The target is a bacterial secretion system C-terminal sorting domain-containing protein.

Target sequence: MIVNVAGDHELPAQFTLGQNYPNPFNPSTAIEYSVPQRTSVEIKVFDVLGREVATLLNEEKSAGVFTVRWDASGMASGVYFYQLQAGSFVDVKKLILLK

Starting nanobody sequence: QVQLVESGGGLVQAGGSLRLSCAASGITSSNRLMGWYRQAPGKERELVAGILVKSGDTYYADSVKGRFTISRDNAKNTVYLQMNSLKPEDTAVYYCAALVFGSPVNPYWGQGTQVTVSS

Folding the sequences together gives this model.
Amino acid sequence: MIVNVAGDHELPAQFTLGQNYPNPFNPSTAIEYSVPQRTSVEIKVFDVLGREVATLLNEEKSAGVFTVRWDASGMASGVYFYQLQAGSFVDVKKLILLK
Amino acid sequence: QVQLVESGGGLVQAGGSLRLSCAASGITSSNRLMGWYRQAPGKERELVAGILVKSGDTYYADSVKGRFTISRDNAKNTVYLQMNSLKPEDTAVYYCAALVFGSPVNPYWGQGTQVTVSS
Repeated sequence: MIVNVAGDHELPAQFTLGQNYPNPFNPSTAIEYSVPQRTSVEIKVFDVLGREVATLLNEEKSAGVFTVRWDASGMASGVYFYQLQAGSFVDVKKLILLK
Repeated sequence: QVQLVESGGGLVQAGGSLRLSCAASGITSSNRLMGWYRQAPGKERELVAGILVKSGDTYYADSVKGRFTISRDNAKNTVYLQMNSLKPEDTAVYYCAALVFGSPVNPYWGQGTQVTVSS
């Protein structure tokens, strides 16, 4: 279980979705995101046809800054999109799997 | 009602250029991928180029990198595909599409425009 420790840092003022690192990646990458208040947060990965290929996070989070990882060992090399949805906030970024 | 209207297809000689346009209506979310897919006879549709409308970040299939450029005009809710150095292998029906992230219905498709590249 990833424990929220954001209470040790300044609380974020807004939702953010960070660029994954490393990118390109093989086969694992990390995604940092921030949550300004307790909210149900969902992070999903989609392929280039819009098909959902993974759910990385679907849980309630307290305010803070967090990291989630994606292990894409079973996926083909290529471009994917990851989306954070939290209430009315939605953001999407591109990631590149290069095996 | 989402509508995607393509234009700019046609017949061109190898080495030539075409510019495709796709005007979108009925989509208000800026959190979407707009793109061009193509389908040659007997083949599945493939994503050729895409742009994340909000950030401007782009994607290109390896087969078109360096030759095709996707761009957007957010004021007109339109994306463009500039296709340079065209090859006979680029012959296909080109479809504009929209992926509205967070929507259970994706992609939204245009009706397609034919691109034919002759040698």

Every structure and binding outcome here comes from computational prediction, and none has been measured.

## Variant 1: D57->Q

Does D57->Q, in the binder's CDR2, improve complementarity with the target?

Result: No, predicted binding is about the same, and the starting design remains the parent sequence. D57 forms a salt bridge with target K94, whereas glutamine hydrogen-bonds to that residue's backbone and to target Q19. Binder K54 also gains a hydrogen bond to the backbone of target V90, so the polar gains and losses may roughly cancel.

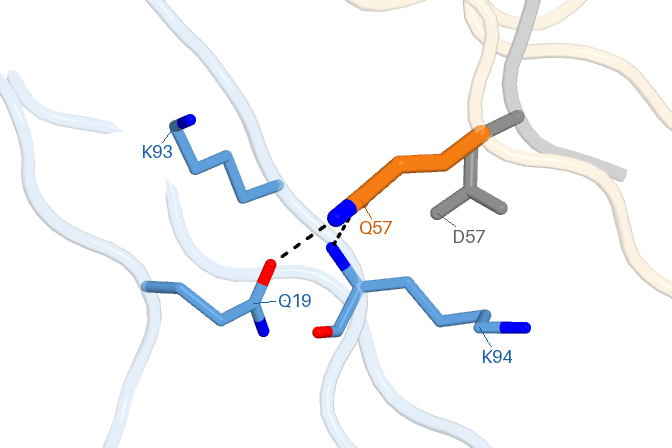
D57->Q, with the old side chain in gray, the new one in orange, and target Q19, K93 and K94 in blue. The close-ups each come from a single predicted structure, whose polar contacts are dashed; some don't hold up in repeat predictions, and the text doesn't count them.

## Variant 2: L33->F

Put plainly, does L33->F in CDR1 help or harm binding?

Result: It is predicted to help, and F33 joins the parent sequence. Both side chains rest against target F81, but an aromatic ring may fit it more fully. Binder Y59, L99 and W109 gain contacts with target K94, F81 and L49 respectively, while binder T58 loses its backbone hydrogen bond to K94.

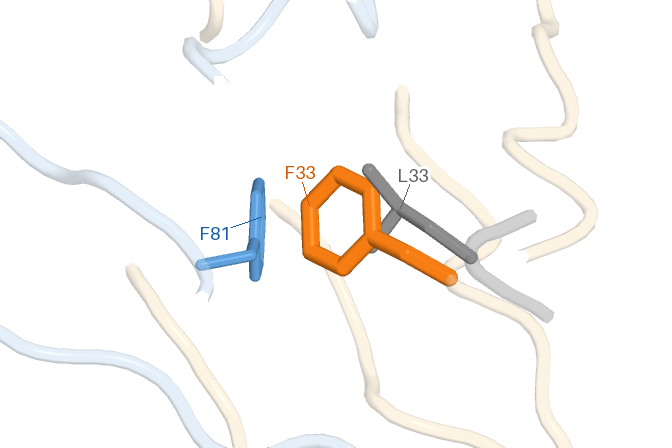
L33->F beside target F81.

## Variant 3: P107->G

Is P107->G, in CDR3, an improvement or a regression over the parent sequence?

Result: Neither; modelled binding is on par, so P107 stays. Glycine gives up proline's packing against target L49, and binder L99 loses touch with target F81. Those contacts appear dispensable in this setting.

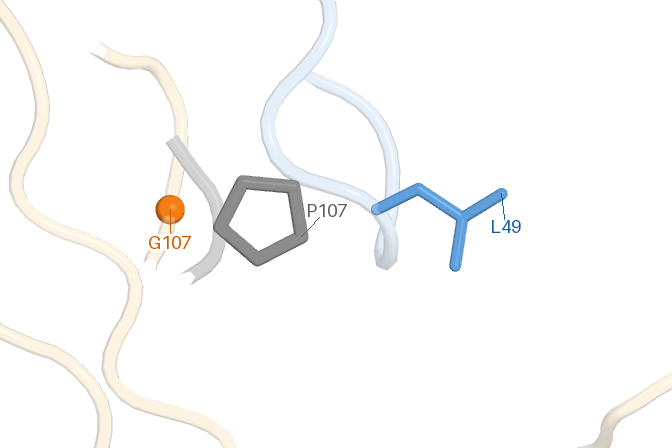
P107->G with target L49.

## Variant 4: F101->A

What does F101->A, in CDR3, mean for target engagement?

Result: Much weaker engagement is predicted. The binder's F101 sits against target F46, F81 and V92, and with alanine the nanobody cannot be placed reliably. A methyl group probably leaves too much of this hydrophobic patch uncovered.

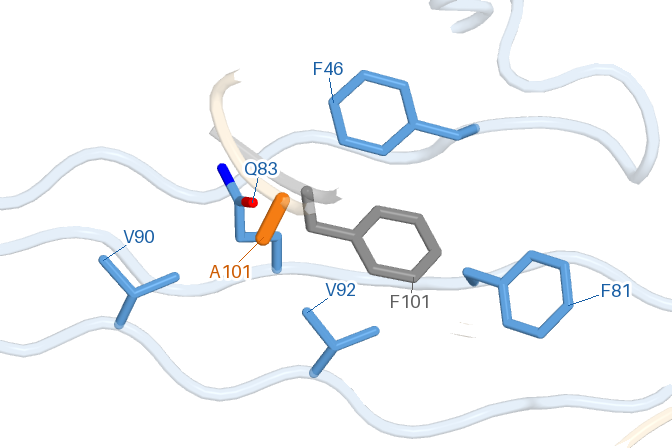
F101->A laid onto the parent's pose, with target F46, F81, Q83, V90 and V92.

## Variant 5: N31->L

Would N31->L in CDR1 hurt how the binder sticks to the target?

Result: Yes, it is predicted to hurt badly. Leucine does not keep asparagine's contact with target V90, and target K94 loses both its salt bridge to binder D57 and its packing with binder Y59. New contacts from binder R32 to target V92 and from binder T58 to K94 apparently cannot compensate.

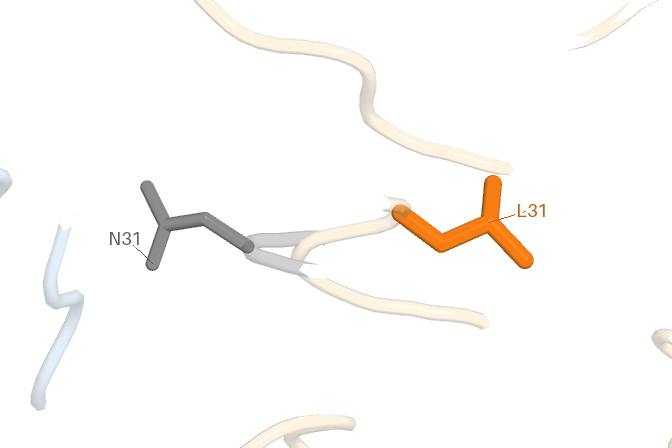
N31->L, with the parent laid onto the new pose and no target residue near enough to draw.

## Variant 6: F33->D

Does F33->D give CDR1 a better fit to the target?

Result: No, predicted binding worsens. The binder adopts a different pose, in which aspartate forms a salt bridge with target K94 in place of the ring's contact with target F81. A charge seems a poor exchange for hydrophobic packing here.

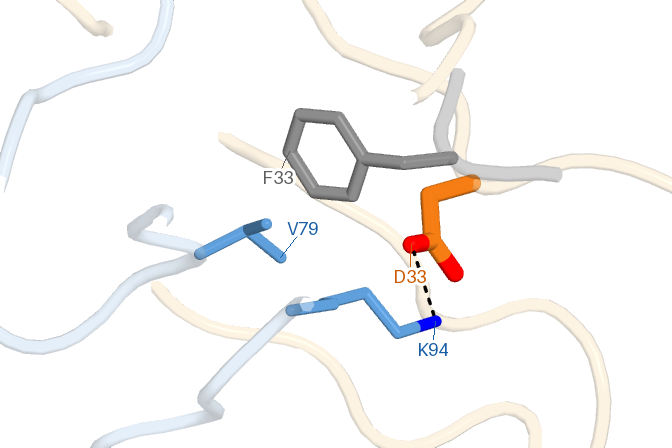
F33->D, with the parent laid onto the new pose, beside target V79 and K94.

## Variant 7: F101->V

Does F101->V in CDR3 help or harm binding?

Result: It harms predicted binding severely. Phenylalanine spans target F46, F81 and V92, but valine yields no dependable model of the complex. Valine is hydrophobic too, which suggests that reach or shape also matters.

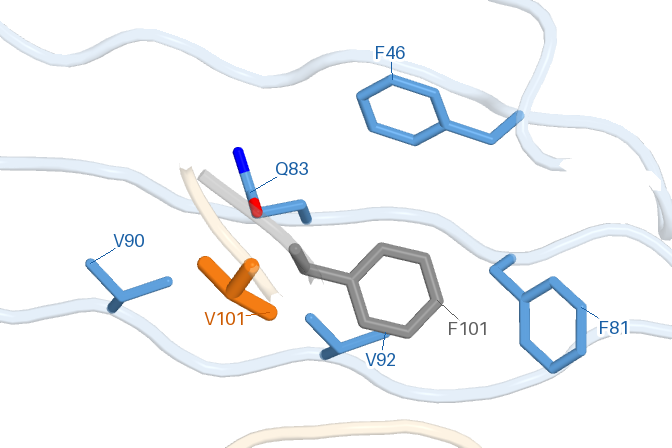
F101->V superimposed on the parent's pose, with target F46, F81, Q83, V90 and V92.

## Variant 8: L99->Y

Is L99->Y, in CDR3, a step forward or back from the parent sequence?

Result: A large step back in computed binding. Leucine nestles against target F81 and the target loop residues V48, L49 and G50. With tyrosine the binder's position becomes uncertain, perhaps because the ring and its hydroxyl need more room than this site offers.

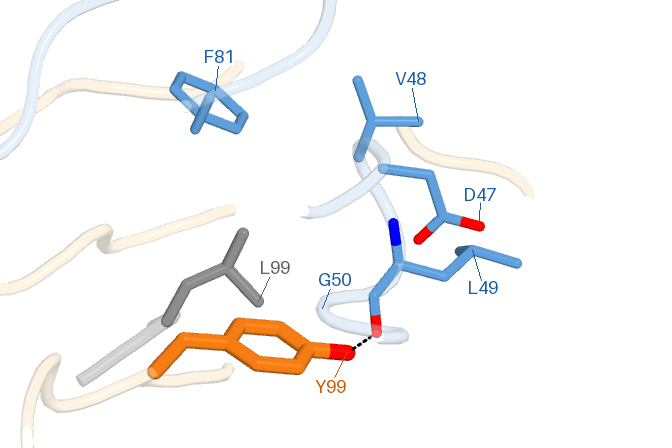
L99->Y with target D47, V48, L49, G50 and F81.

## Variant 9: L52->N

How is L52->N, in CDR2, likely to affect target engagement?

Result: Engagement is expected to be far weaker. L52 lies against target F81 and K93, and the asparagine variant finds no convincing binding arrangement. The side chains are similar in size, so a polar amide may simply be ill suited to this aromatic surface.

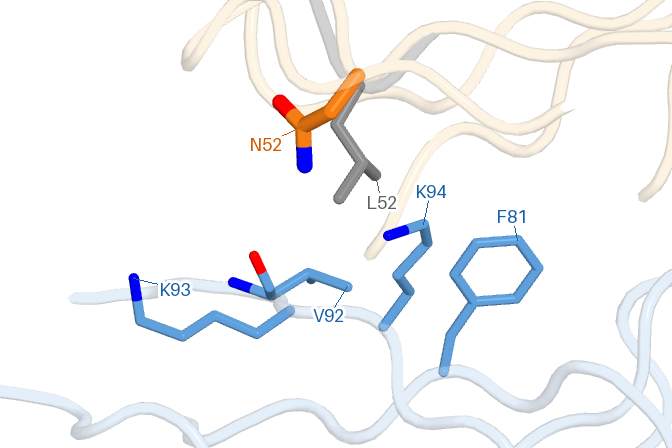
L52->N laid onto the parent's pose, with target F81, V92, K93 and K94.

## Variant 10: L99->F

Would L99->F in CDR3 hurt the binder's hold on the target?

Result: Yes, it is predicted to hurt a great deal. Leucine's fit against target V48, L49, G50 and F81 gives way to a poorly defined complex. Phenylalanine lacks tyrosine's hydroxyl, so the ring's bulk or shape is the likelier problem for both.

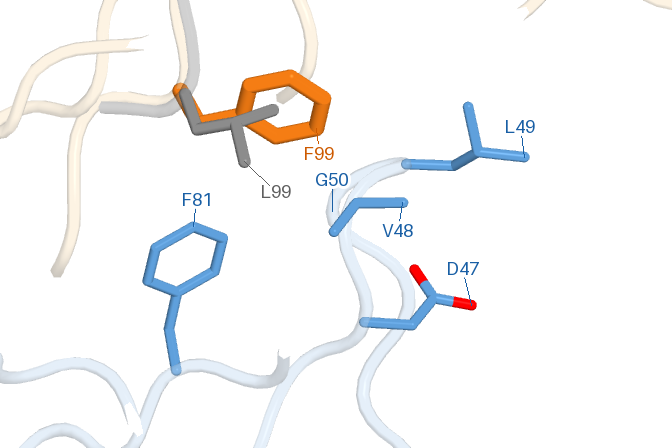
L99->F beside target D47, V48, L49, G50 and F81.

## Variant 11: D57->H

Does D57->H in CDR2 improve complementarity at the interface?

Result: No, modelled binding worsens sharply. Histidine removes the negative charge paired with target K94, and no reliable placement emerges. Glutamine also removes that charge and is tolerated in the starting design, so the ring's shape or hydrogen-bonding geometry may be responsible.

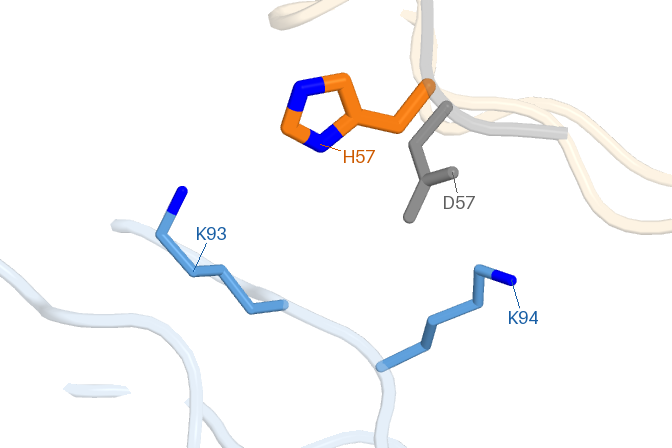
D57->H with target K93 and K94.

## Variant 12: L99->Q

Is L99->Q, in CDR3, helpful or harmful to binding?

Result: Very harmful, according to the prediction. A polar amide replaces the leucine touching target V48, L49, G50 and F81, leaving the binding mode unresolved. Together with the aromatic variants, this suggests that the site needs both moderate size and nonpolar character.

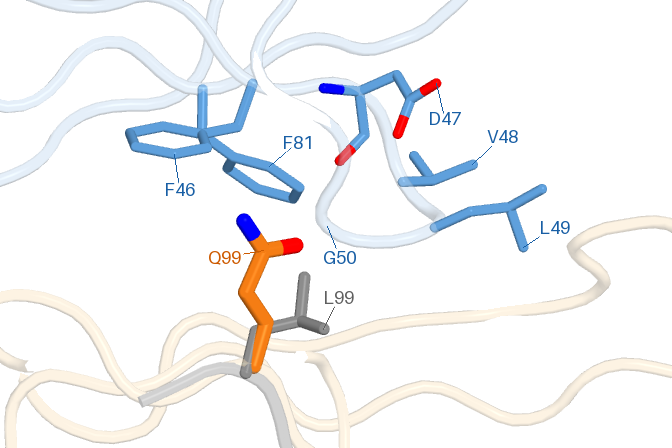
L99->Q with target F46, D47, V48, L49, G50 and F81.

## Variant 13: F101->D

Is the CDR3 substitution F101->D an improvement or a regression?

Result: A large predicted regression. The ring covering target F46, F81 and V92 is gone, and the complex can no longer be modelled with confidence. Burying a carboxylate against those nonpolar residues would probably be costly.

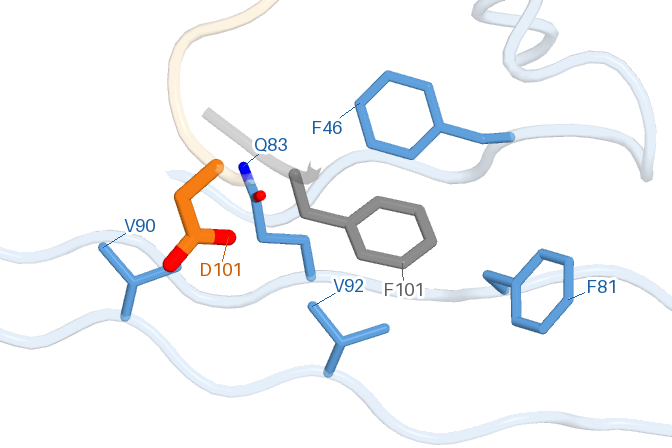
F101->D overlaid on the parent's pose, with target F46, F81, Q83, V90 and V92.

## Variant 14: F101->I

What is the consequence of F101->I in CDR3 for target engagement?

Result: Computed engagement is much weaker. Isoleucine still touches target F46, F81 and V92 and adds Q83, while binder D57 gains packing against target K94. The contacts do not explain the loss, though all the substitutions at 101 are consistent with a need for a broad aromatic face.

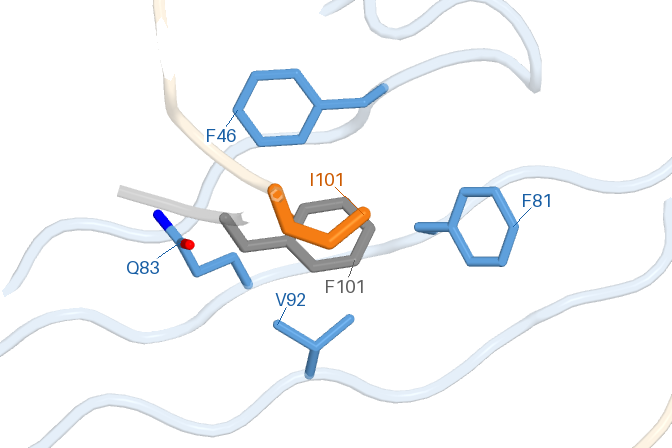
F101->I beside target F46, F81, Q83 and V92.

## Variant 15: N106->D

Would N106->D in CDR3 hurt how the binder sticks?

Result: No, it is predicted to help, and D106 enters the parent sequence. Asparagine only grazes target L49 and G50, and aspartate has no consistent partner on the target. The benefit may be indirect: binder K54 gains a salt bridge with target D91, while binder Y37 and D57 gain packing against target V48 and K94 respectively.

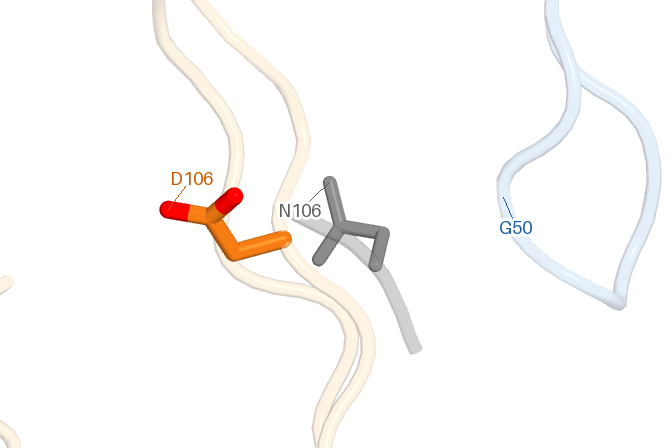
N106->D with target G50.

## Variant 16: K54->R

Does K54->R improve the match between CDR2 and the target?

Result: No, predicted binding is essentially unchanged, and K54 stays. Arginine keeps the salt bridge with target D91 and adds a hydrogen bond to the backbone of target V90. Either positive side chain seems to serve, with little gained from the extra bond.

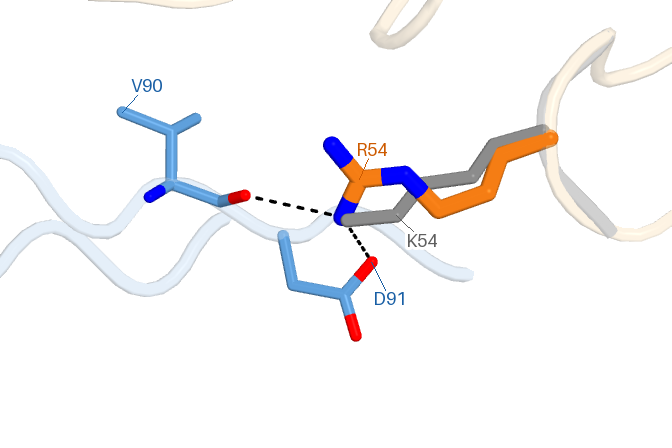
K54->R beside target V90 and D91.

## Variant 17: L52->V

Does L52->V in CDR2 help or harm the interaction?

Result: It greatly harms modelled binding. In the current parent sequence, leucine presses against target F81, K93 and K94, whereas valine merely brushes target F81 and V92. Valine is nonpolar but probably too short to fill the space.

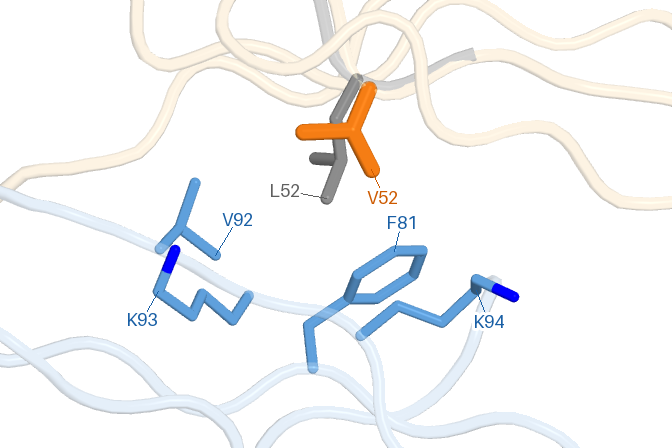
L52->V with target F81, V92, K93 and K94.

## Variant 18: V105->M

Is V105->M, in CDR3, an improvement or a regression over the parent sequence?

Result: An improvement in predicted binding, and M105 is kept. Methionine retains valine's contact with target F46 and also reaches target G50, although binder L99 loses its contact with target L49. The longer, flexible side chain plausibly covers more of the hydrophobic patch's edge.

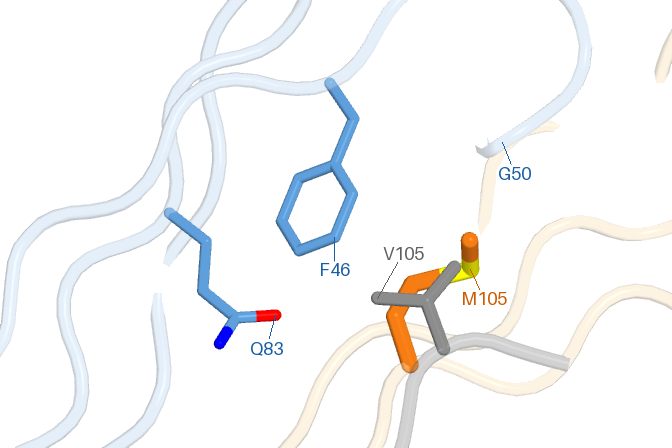
V105->M beside target F46, G50 and Q83.

## What this target wants from a binder

The best design overall carries L33->F/V105->M/N106->D. Its predicted binding is far better than the starting nanobody's, and its interface is modelled with confidence.

Final sequence: QVQLVESGGGLVQAGGSLRLSCAASGITSSNRFMGWYRQAPGKERELVAGILVKSGDTYYADSVKGRFTISRDNAKNTVYLQMNSLKPEDTAVYYCAALVFGSPMDPYWGQGTQVTVSS

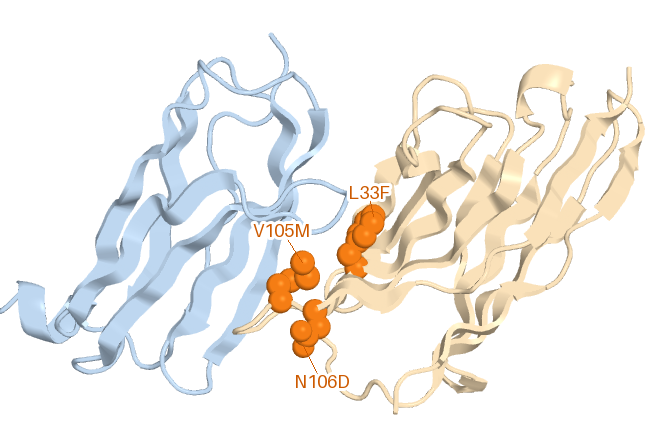
The whole final complex, with the target in pale blue, the binder in pale orange and the substituted side chains as orange spheres.

The predictions favor a closely fitted hydrophobic core around target F81, supplied by binder positions 33, 52, 99 and 101. Phenylalanine does best of the residues tried at 33 and 101, and leucine at 52 and 99. Methionine at binder 105 extends the coverage over target F46 and G50.

Around that core, they favor lysine or arginine at binder 54 facing target D91, aspartate or glutamine at binder 57 near target K94, and aspartate at binder 106. Asparagine is preferred to leucine at binder 31, beside target V90. In the final model, binder Y37, L47 and W109 also hold the target's V48 and L49 loop, binder Y59 meets target V79, and binder G102 and S103 hydrogen-bond to the patch formed by target E42, Q83 and Q85. Alternatives at those positions are untested.

The predictions argue against shrinking or replacing the binder's ring at 101, putting a ring at 99 or histidine at 57, shortening 52, or bringing polar or charged groups into the core.